# Shaping a minibinder for CutA

How can a small helical protein grip a surface where charged side chains, amides and exposed backbone lie among scattered nonpolar patches? Covering the patches releases water, but each polar group buried alongside them needs a new partner. This is the problem posed by the divalent-cation tolerance protein CutA from a Planctomycetales bacterium.

Target sequence: MNKIVEITTTVETVEAARELAEQMVVQHLAACVQITGPIESVYRWQGQLCKTSEYKCTMKTTLQCQDLAVEWMTREHPYQIPEILVQQCESSESYTRWLAQQLAPDIRP

Starting binder, 94 residues: GLKERIEELRAILNELSAELHELDDRVQEADEAGDEAEKKAVIREWQRIFPEFAAIEILELEAVVELSGGKDKDAKRALKFLLEAAERAAESNQ

This is the structural model for those sequences.
């Protein structure tokens, strides 16, 4: 089994999720981004119980790209205090190879 | 002309891609072996080369957009994002 990295974050709108996903993929910081939502988030902020609607982005990247992806997301995330969770996952050799290829794809004539 | 420039840039991208893919395999091998020193060294080398791939990709996309007369909308959008990312990276280094 090979290892890949899964990174999760949340954003306020599906449009923000789509923009973040496209930026991550185009820059080769993630091979794919899955968008789920809407989700309901319940939390306390400044003493108030809040319920908000959010969208979850689940990104797949490599061990070698992890720090670059997290650095970019920390800098560019629309929230001041973003949820950015990083997990290393076991994966098949074929999926890990496909994933790594997306971060530096071969260009054929 | 533009076609020849695109072919030249793609050849460079393919060389860089091959180098990065060899390092991809070495990262997995080092991780499976539990060789943390080797894994960290290979990751640092990957991270050193990766920005060169991105820089050449910008040049290749610029040539592709020009050759298409701006009609390749996927290439134009990708180029826009890569240029914005490069500009933001330059700003944070100041």
């Amino acid at each position: 089994m090979n290892k890949i990295v899964e990174i999760t974050t949340t954003v306020e709108t599906v449009e923000a999720a789509r923009e973040l996903a496209e930026q991550m993929v185009v820059q080769h910081l993630a091979a794919c981004v899955q968008i789920t939502g809407p989700i309901e988030s319940v939390y306390r902020w400044q003493g108030q119980l809040c319920k908000t609607s959010e969208y979850k982005c689940t990104m797949k990247t490599t061990l070698q790209c992890q720090d670059l992806a997290v650095e970019w997301m920390t800098r560019e995330h629309p929230y001041q205090i973003p949820e950015i969770l990083v997990q290393q996952c076991e994966s098949s050799e074929s999926y890990t190879r496909w994933l790594a290829q997306q971060l530096a794809p071969d260009i054929r004539p | 002309g533009l076609k020849e420039r695109i072919e030249e840039l793609r050849a460079i991208l393919n060389e860089l891609s091959a180098e990065l893919h060899e390092l991809d395999d070495r990262v997995q091998e080092a991780d499976e072996a539990g060789d943390e020193a080797e894994k960290k060294a290979v990751i640092r080398e990957w991270q050193r080369i990766f920005p060169e791939f991105a820089a050449i990709e910008i040049l290749e996309l610029e040539a592709v957009v020009e050759l298409s007369g701006g009609k390749d909308k996927d290439a134009k959008r990708a180029l826009k994002f890569l240029l914005e990312a490069a500009e933001r990276a330059a700003e944070s280094n100041q």

All structures and binding effects here are computed estimates, untested by experiment.

Binder helix 1 runs from the target's C-terminal loop, around Ile107, toward target Lys3. Helix 2 crosses target Gln64 and His28, and helix 3 lies against target Glu22 through Gln27. Each mutant is built from, and compared with, the best design so far, initially the starting binder.

## His21Ser + Asp24Tyr

Q: Briefly, how does His21Ser + Asp24Tyr change binding?

A: It sharply erodes predicted binding and is discarded. On helix 1, His21 rests against target Gln101 and hydrogen-bonds to the Ala104 backbone, which serine scarcely reaches. Tyr24 adds contact with target Thr62 but loses aspartate's hydrogen bond to Gln64. Added bulk seems a poor substitute for these bonds.

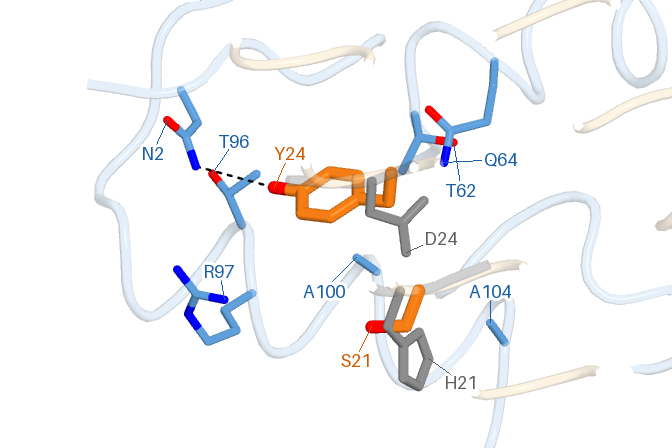
His21Ser + Asp24Tyr, with old side chains gray, new ones orange, and target residues, including Gln64, Ala100 and Ala104, blue. These views use one predicted model apiece and draw its polar contacts as dashes; only those that persist from model to model count as bonds in the text.

## Arg10Phe + Phe81Tyr

Q: Does Arg10Phe + Phe81Tyr alter the binder's hold?

A: No, the predicted hold is about the same, so the starting design stays. Phe10 on helix 1 adds contact with target Arg108, and Tyr81 on helix 3 hydrogen-bonds to target Glu19, while binder Asn14 loses some packing. Extra contacts need not bring a net gain.

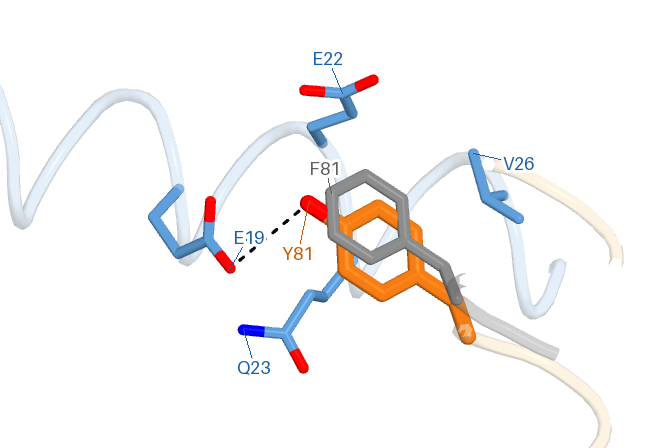
Phe81Tyr beside target Glu19, Glu22, Gln23 and Val26.

## Ile43Met + Phe81Asn

Q: In which direction does Ile43Met + Phe81Asn push binding?

A: Steeply downward in the model, so neither is kept. The Phe81 ring covers target Glu22, Gln23 and Val26, whereas small, polar asparagine meets only Val26. Met43 on helix 2 adds contact with target Leu63, but binder Gln47 loses its bond to the target's Gln64 backbone. Either loss could contribute.

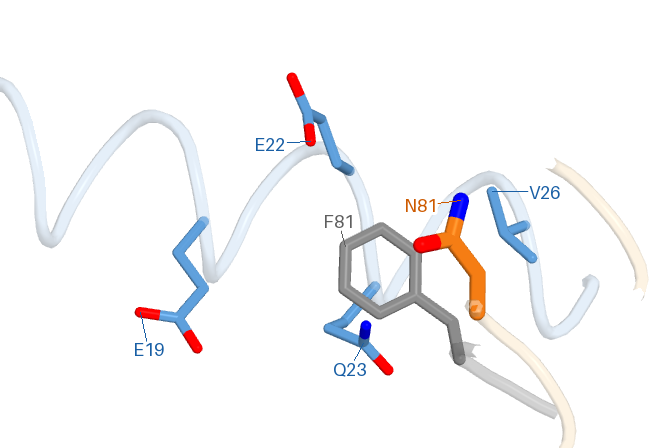
Phe81Asn beside target Glu22, Gln23 and Val26.

## Asp25Tyr + Asp31Trp

Q: How would Asp25Tyr + Asp31Trp change the interaction?

A: It is predicted to weaken it greatly and is dropped. These helix 1 aspartates form salt bridges with target Arg97 and Lys3, respectively. The aromatic replacements touch the same residues but cannot balance their positive charges, a likely reason for the decline.

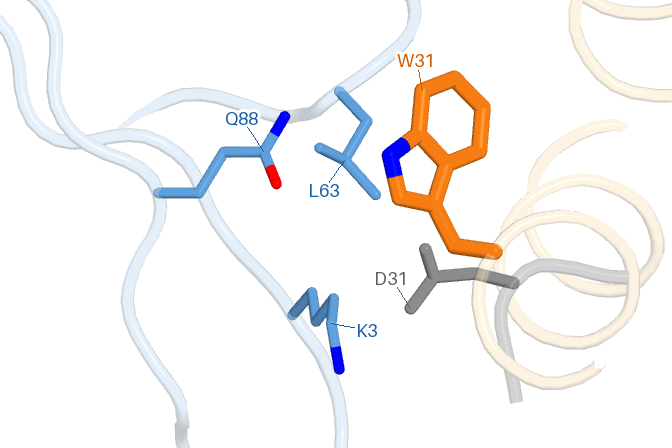
Asp31Trp beside target Lys3 and Leu63.

## Asn14Gln + Asp24Asn

Q: What does Asn14Gln + Asp24Asn do to binding?

A: It erodes computed binding and is set aside. Asn14 on helix 1 hydrogen-bonds to the target's Ile107 backbone, while glutamine, one methylene longer, only grazes that residue. Asn24 keeps the bond to target Gln64 and adds one to the Ala100 backbone. Position 14 looks the likelier cause, although removing the charge at 24 may also matter.

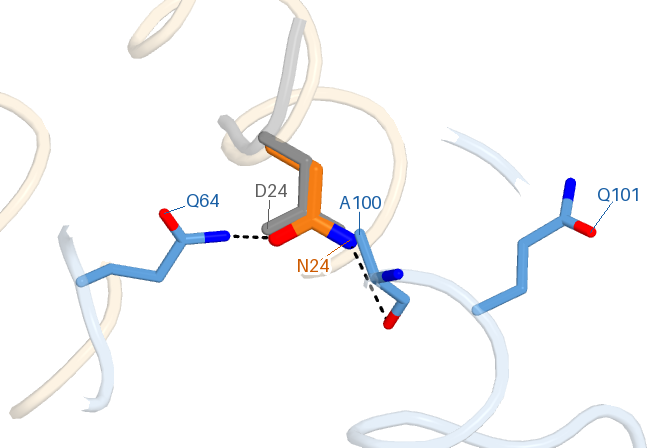
Asp24Asn beside target Gln64, Ala100 and Gln101.

## Arg10His + Leu13Ala

Q: Does Arg10His + Leu13Ala affect how well the binder holds on?

A: Yes, the modeled hold is reduced, and the pair is rejected. His10 gains a hydrogen bond to the target's Arg108 backbone. Ala13 still touches target Ile107 but offers less nonpolar surface than leucine, and binder Ser17 loses its bond to target Asp106. These costs may outweigh the gain.

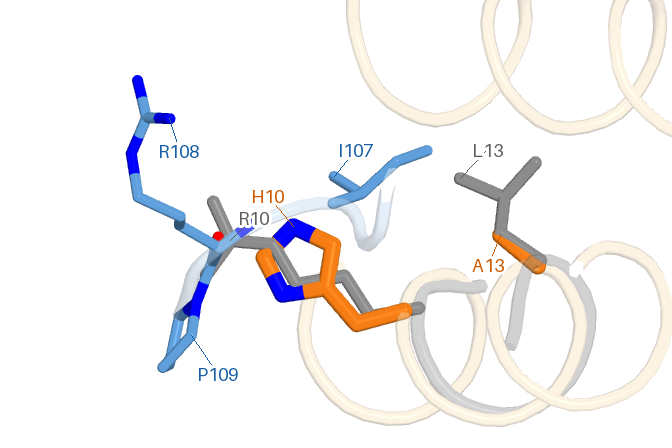
Arg10His + Leu13Ala beside target Ile107, Arg108 and Pro109.

## Arg10Phe + Phe53Leu

Q: Which way does Arg10Phe + Phe53Leu move binding?

A: Downward, by prediction, so the starting design remains. Phe10 extends contact from target Ile107 to Arg108 and Pro109. On helix 2, however, Phe53 spans target His28, Ala104 and Pro105, and leucine retains only Pro105. A broad ring may bridge these two loops better.

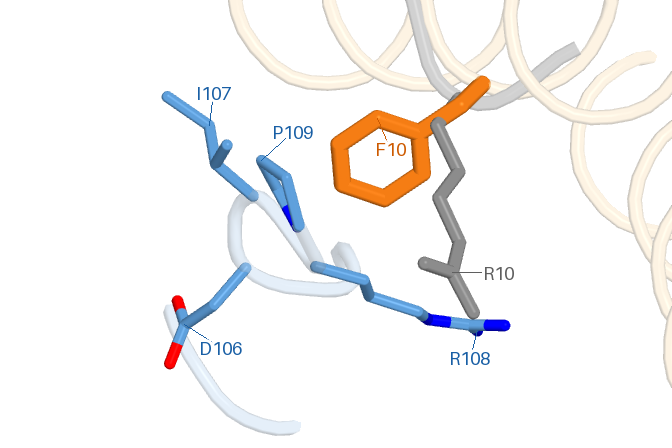
Arg10Phe beside target Ile107, Arg108 and Pro109.

## Phe53Tyr + Ala54Leu

Q: How would Phe53Tyr + Ala54Leu change the interaction?

A: It is expected to strengthen it, and this becomes the best design so far. Tyr53 keeps a ring against target Ala104 and Pro105 and adds a hydrogen bond to the Pro105 backbone. Where alanine has no stable contact, Leu54 reaches target His28, taking over that contact from position 53. Both mutations plausibly help.

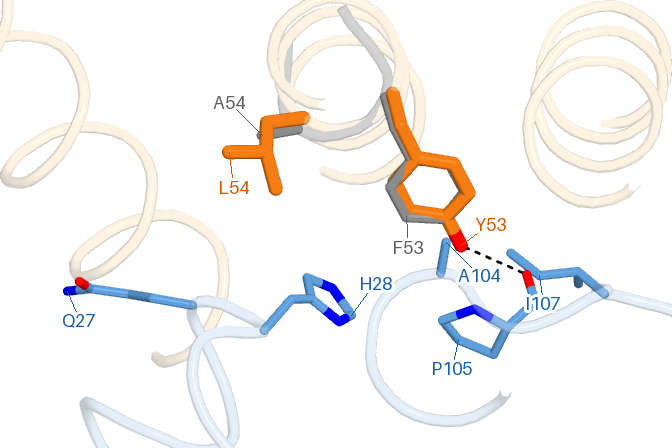
Phe53Tyr + Ala54Leu beside target His28, Ala104 and Pro105.

## Val27Ile + Tyr53Asp

Q: Briefly, how does Val27Ile + Tyr53Asp change binding?

A: It severely erodes predicted binding and is discarded. Ile27 on helix 1 meets target Leu63 and Gln64 just as valine does. Asp53 makes no lasting contact, giving up tyrosine's packing and its bond to target Pro105, which probably explains much of the loss.

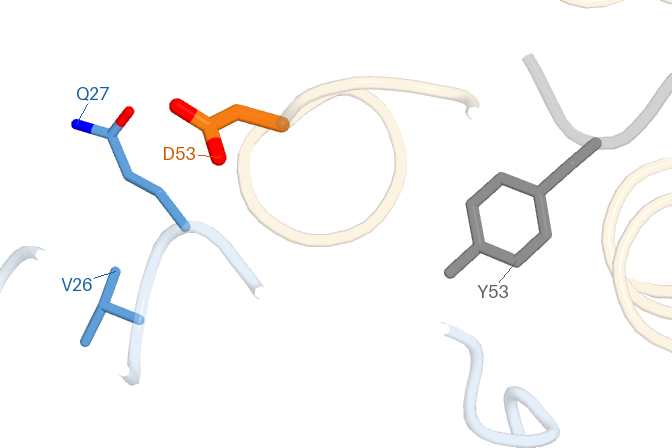
Tyr53Asp with target Val26 and Gln27, the old binder overlaid on the new pose.

## Gln28Ile + Leu54Phe

Q: Does Gln28Ile + Leu54Phe alter the binder's grip?

A: Yes, the computed grip loosens, and neither is kept. Gln28 on helix 1 hydrogen-bonds to the target's Lys3 backbone and lies against Asn2 and Thr96. Isoleucine's side chain cannot form that bond and only brushes the latter two. Phe54 meets target Gln27 instead of His28, so both sites are disturbed.

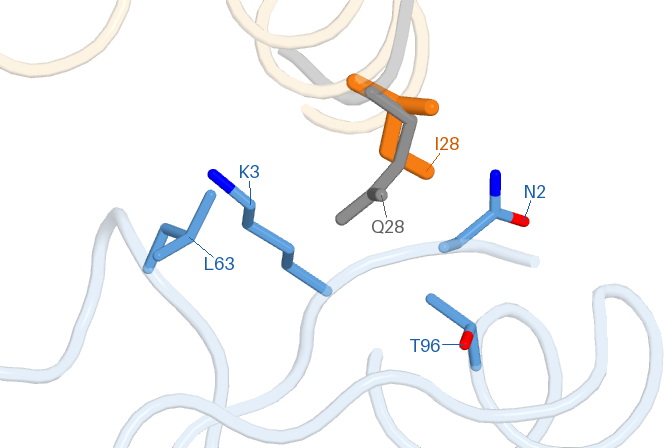
Gln28Ile beside target Asn2, Lys3 and Thr96.

## Ala78Trp + Arg88Gln

Q: In which direction does Ala78Trp + Arg88Gln push binding?

A: Downward in the model, so the pair is dropped. On helix 3, Trp78 settles against target Val26, which alanine hardly reaches. Gln88 hydrogen-bonds to target Trp72 but forfeits arginine's salt bridge with Glu76, and the binder's Phe81 backbone loses a bond to target Gln27. The new contacts apparently fail to compensate.

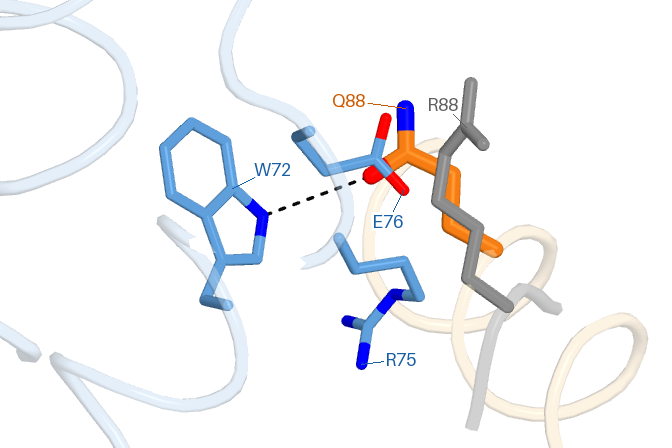
Arg88Gln beside target Trp72, Arg75 and Glu76.

## Trp46Lys + Tyr53Gln

Q: What would Trp46Lys + Tyr53Gln do to the interaction?

A: It is predicted to weaken it drastically and is rejected. Helix 2 loses two rings, Trp46 against target Gln64 and Cys65, and Tyr53 against target Ala104 and Pro105. The mutant cannot be placed reliably on the target, so its contacts are unknown. Flexible polar chains may be unable to replace those broad surfaces.

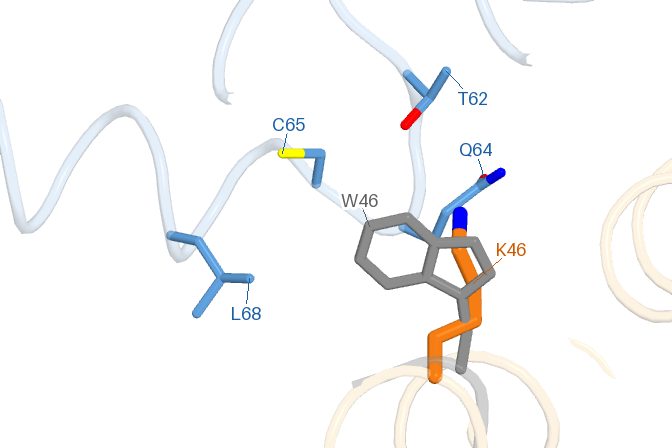
Trp46Lys near target Gln64, Cys65 and Leu68, the mutant overlaid on the earlier design's pose.

## His21Gln + Asp24Gln

Q: In short, how does His21Gln + Asp24Gln change binding?

A: It strongly erodes modeled binding and is set aside. Gln24 preserves the hydrogen bond to target Gln64, but Gln21 merely skims the surface, losing histidine's bond to the target's Ala104 backbone. Binder Gln47 also loses its bond to the target's Gln64 backbone. Polarity without suitable geometry appears insufficient.

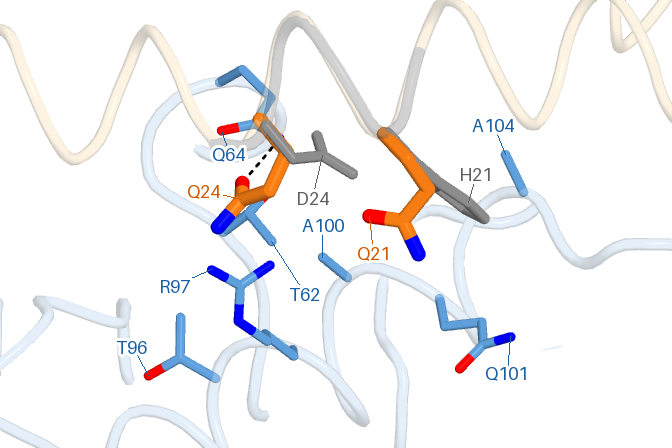
His21Gln + Asp24Gln beside target Gln64, Ala100, Gln101 and Ala104.

## Ile43Val + Tyr53Phe

Q: Does Ile43Val + Tyr53Phe affect the hold on the target?

A: Yes, the predicted hold is reduced, so Ile43 and Tyr53 stay. Phe53 preserves the ring packing but lacks the hydroxyl for bonding to target Pro105. This suggests the hydroxyl is useful, although the shorter Val43 also loses contact with target Leu63.

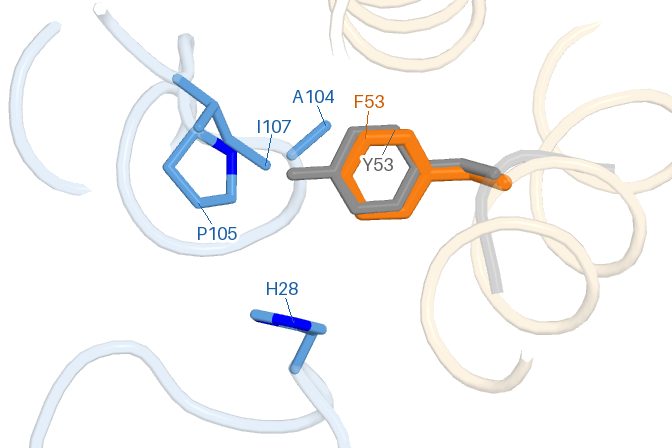
Tyr53Phe beside target His28, Ala104 and Pro105.

## Asn14Leu + Leu82Ala

Q: Which way does Asn14Leu + Leu82Ala move binding?

A: Downward, as computed, and neither is retained. Leu14 cannot reproduce asparagine's bond to the target's Ile107 backbone, and binder Ser17 loses its bond to target Ala104. On helix 3, Ala82 falls short of target Gln27, which leucine touches. Both ends of the change may carry a cost.

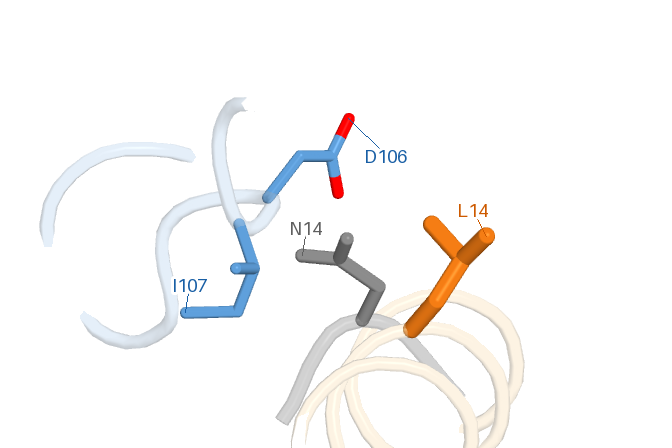
Asn14Leu beside target Asp106 and Ile107.

## Glu84Arg + Arg88Ser

Q: How would Glu84Arg + Arg88Ser change the interaction?

A: It is predicted to strengthen it, and both join the best design so far. Glu84 on helix 3 has no consistent target partner, whereas Arg84 forms a salt bridge with target Glu19 and a hydrogen bond to Gln23. Ser88 trades the salt bridge with target Glu76 for hydrogen bonds to Arg75 and Glu76. A small neutral residue may suit that oppositely charged pair, though the two contributions cannot be separated.

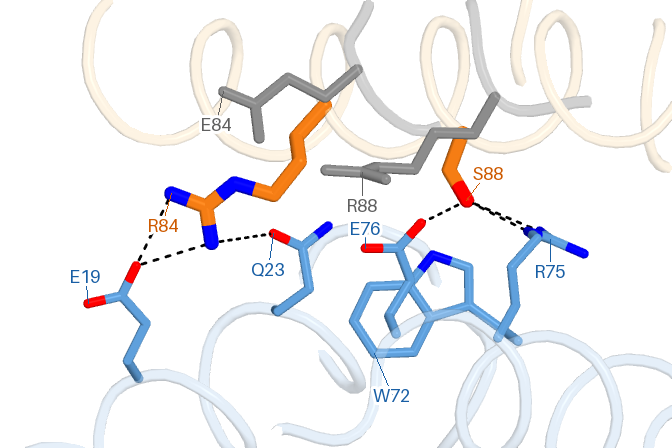
Glu84Arg + Arg88Ser beside target Glu19, Gln23, Arg75 and Glu76.

## Glu57Asp + Phe81Asn

Q: Briefly, what does Glu57Asp + Phe81Asn do to binding?

A: It erodes predicted binding and is discarded. The shorter Asp57 on helix 2 still hydrogen-bonds to target His28 but no longer lies against it. Asn81 bonds to target Gln23 and touches Val26, yet loses the ring's packing across Glu19, Glu22 and Gln23. Hydrogen bonds seem not to replace that coverage.

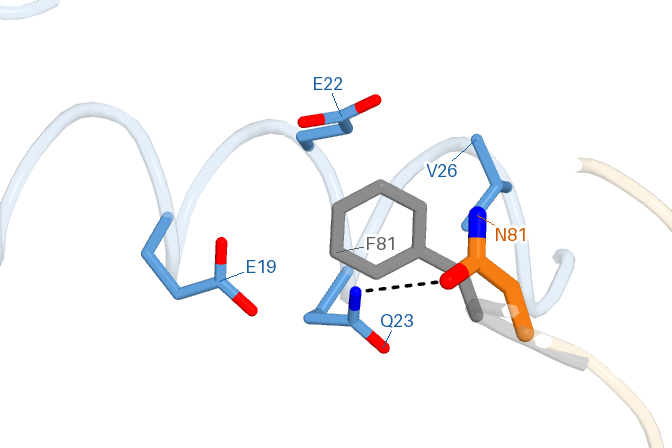
Phe81Asn beside target Glu19, Glu22, Gln23 and Val26.

## Phe50His + Ser92Ala

Q: Does Phe50His + Ser92Ala alter the binder's hold?

A: Yes, the modeled hold becomes firmer, and both are kept. Phe50 on helix 2 sits against target His28, Leu29 and Leu68. Histidine gives up the leucine contacts but hydrogen-bonds to the backbones of target His28 and Leu103, plausibly satisfying polar groups that phenylalanine cannot. Ala92 on helix 3 touches target Arg75 as serine does, so the contacts reveal little about its role.

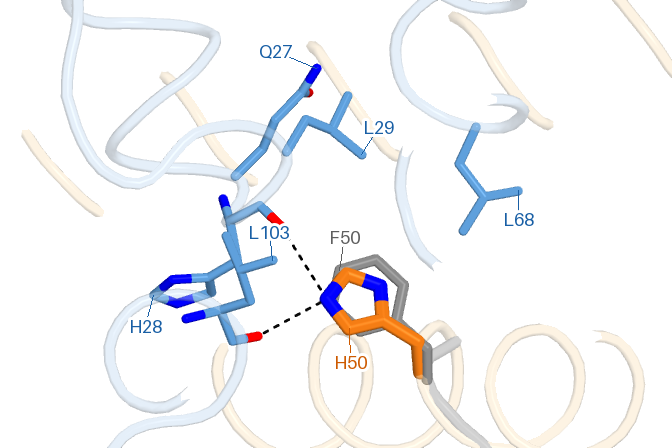
Phe50His beside target His28, Leu29, Leu68 and Leu103.

## The resulting design

The overall best carries Phe50His + Phe53Tyr + Ala54Leu + Glu84Arg + Arg88Ser + Ser92Ala. It is predicted to bind far better than the starting design, with a confidently modeled interface.

Final sequence: GLKERIEELRAILNELSAELHELDDRVQEADEAGDEAEKKAVIREWQRIHPEYLAIEILELEAVVELSGGKDKDAKRALKFLLRAAESAAEANQ

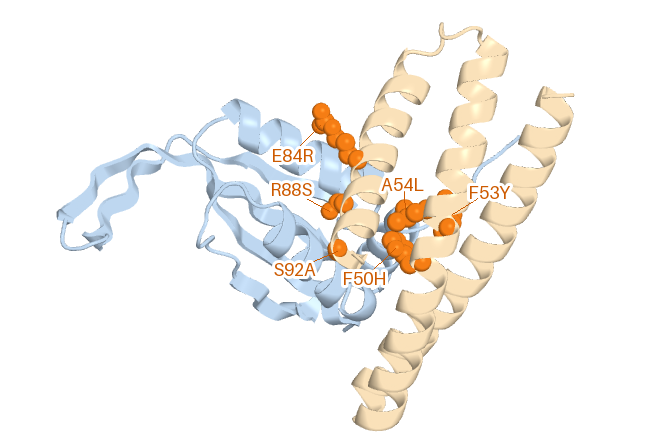
The final complex, with the target pale blue, the binder pale orange, and side chains that differ from the start as orange spheres.

## What this target wants

Because the mutations come in pairs, preferences at single positions are inferences. On binder helix 1, the predictions favor precisely sized polar side chains: Asn14, His21 and Gln28 for the target's backbone, Asp24 for target Gln64, and Asp25 and Asp31 for target Arg97 and Lys3.

On helix 2, they favor rings, with Trp46 for packing and His50 and Tyr53 for packing combined with bonds to the target's backbone. Leu54 and Glu57 lie against target His28. On helix 3, they favor an aromatic ring at 81, leucine at 82, arginine at 84 facing target Glu19, and serine at 88.

The predictions disfavor shrinking the packing residues, replacing helix 1's aspartates with aromatics, and changing the reach of side chains that already bond to the target's backbone. They favor adding polar partners while keeping the surface covered.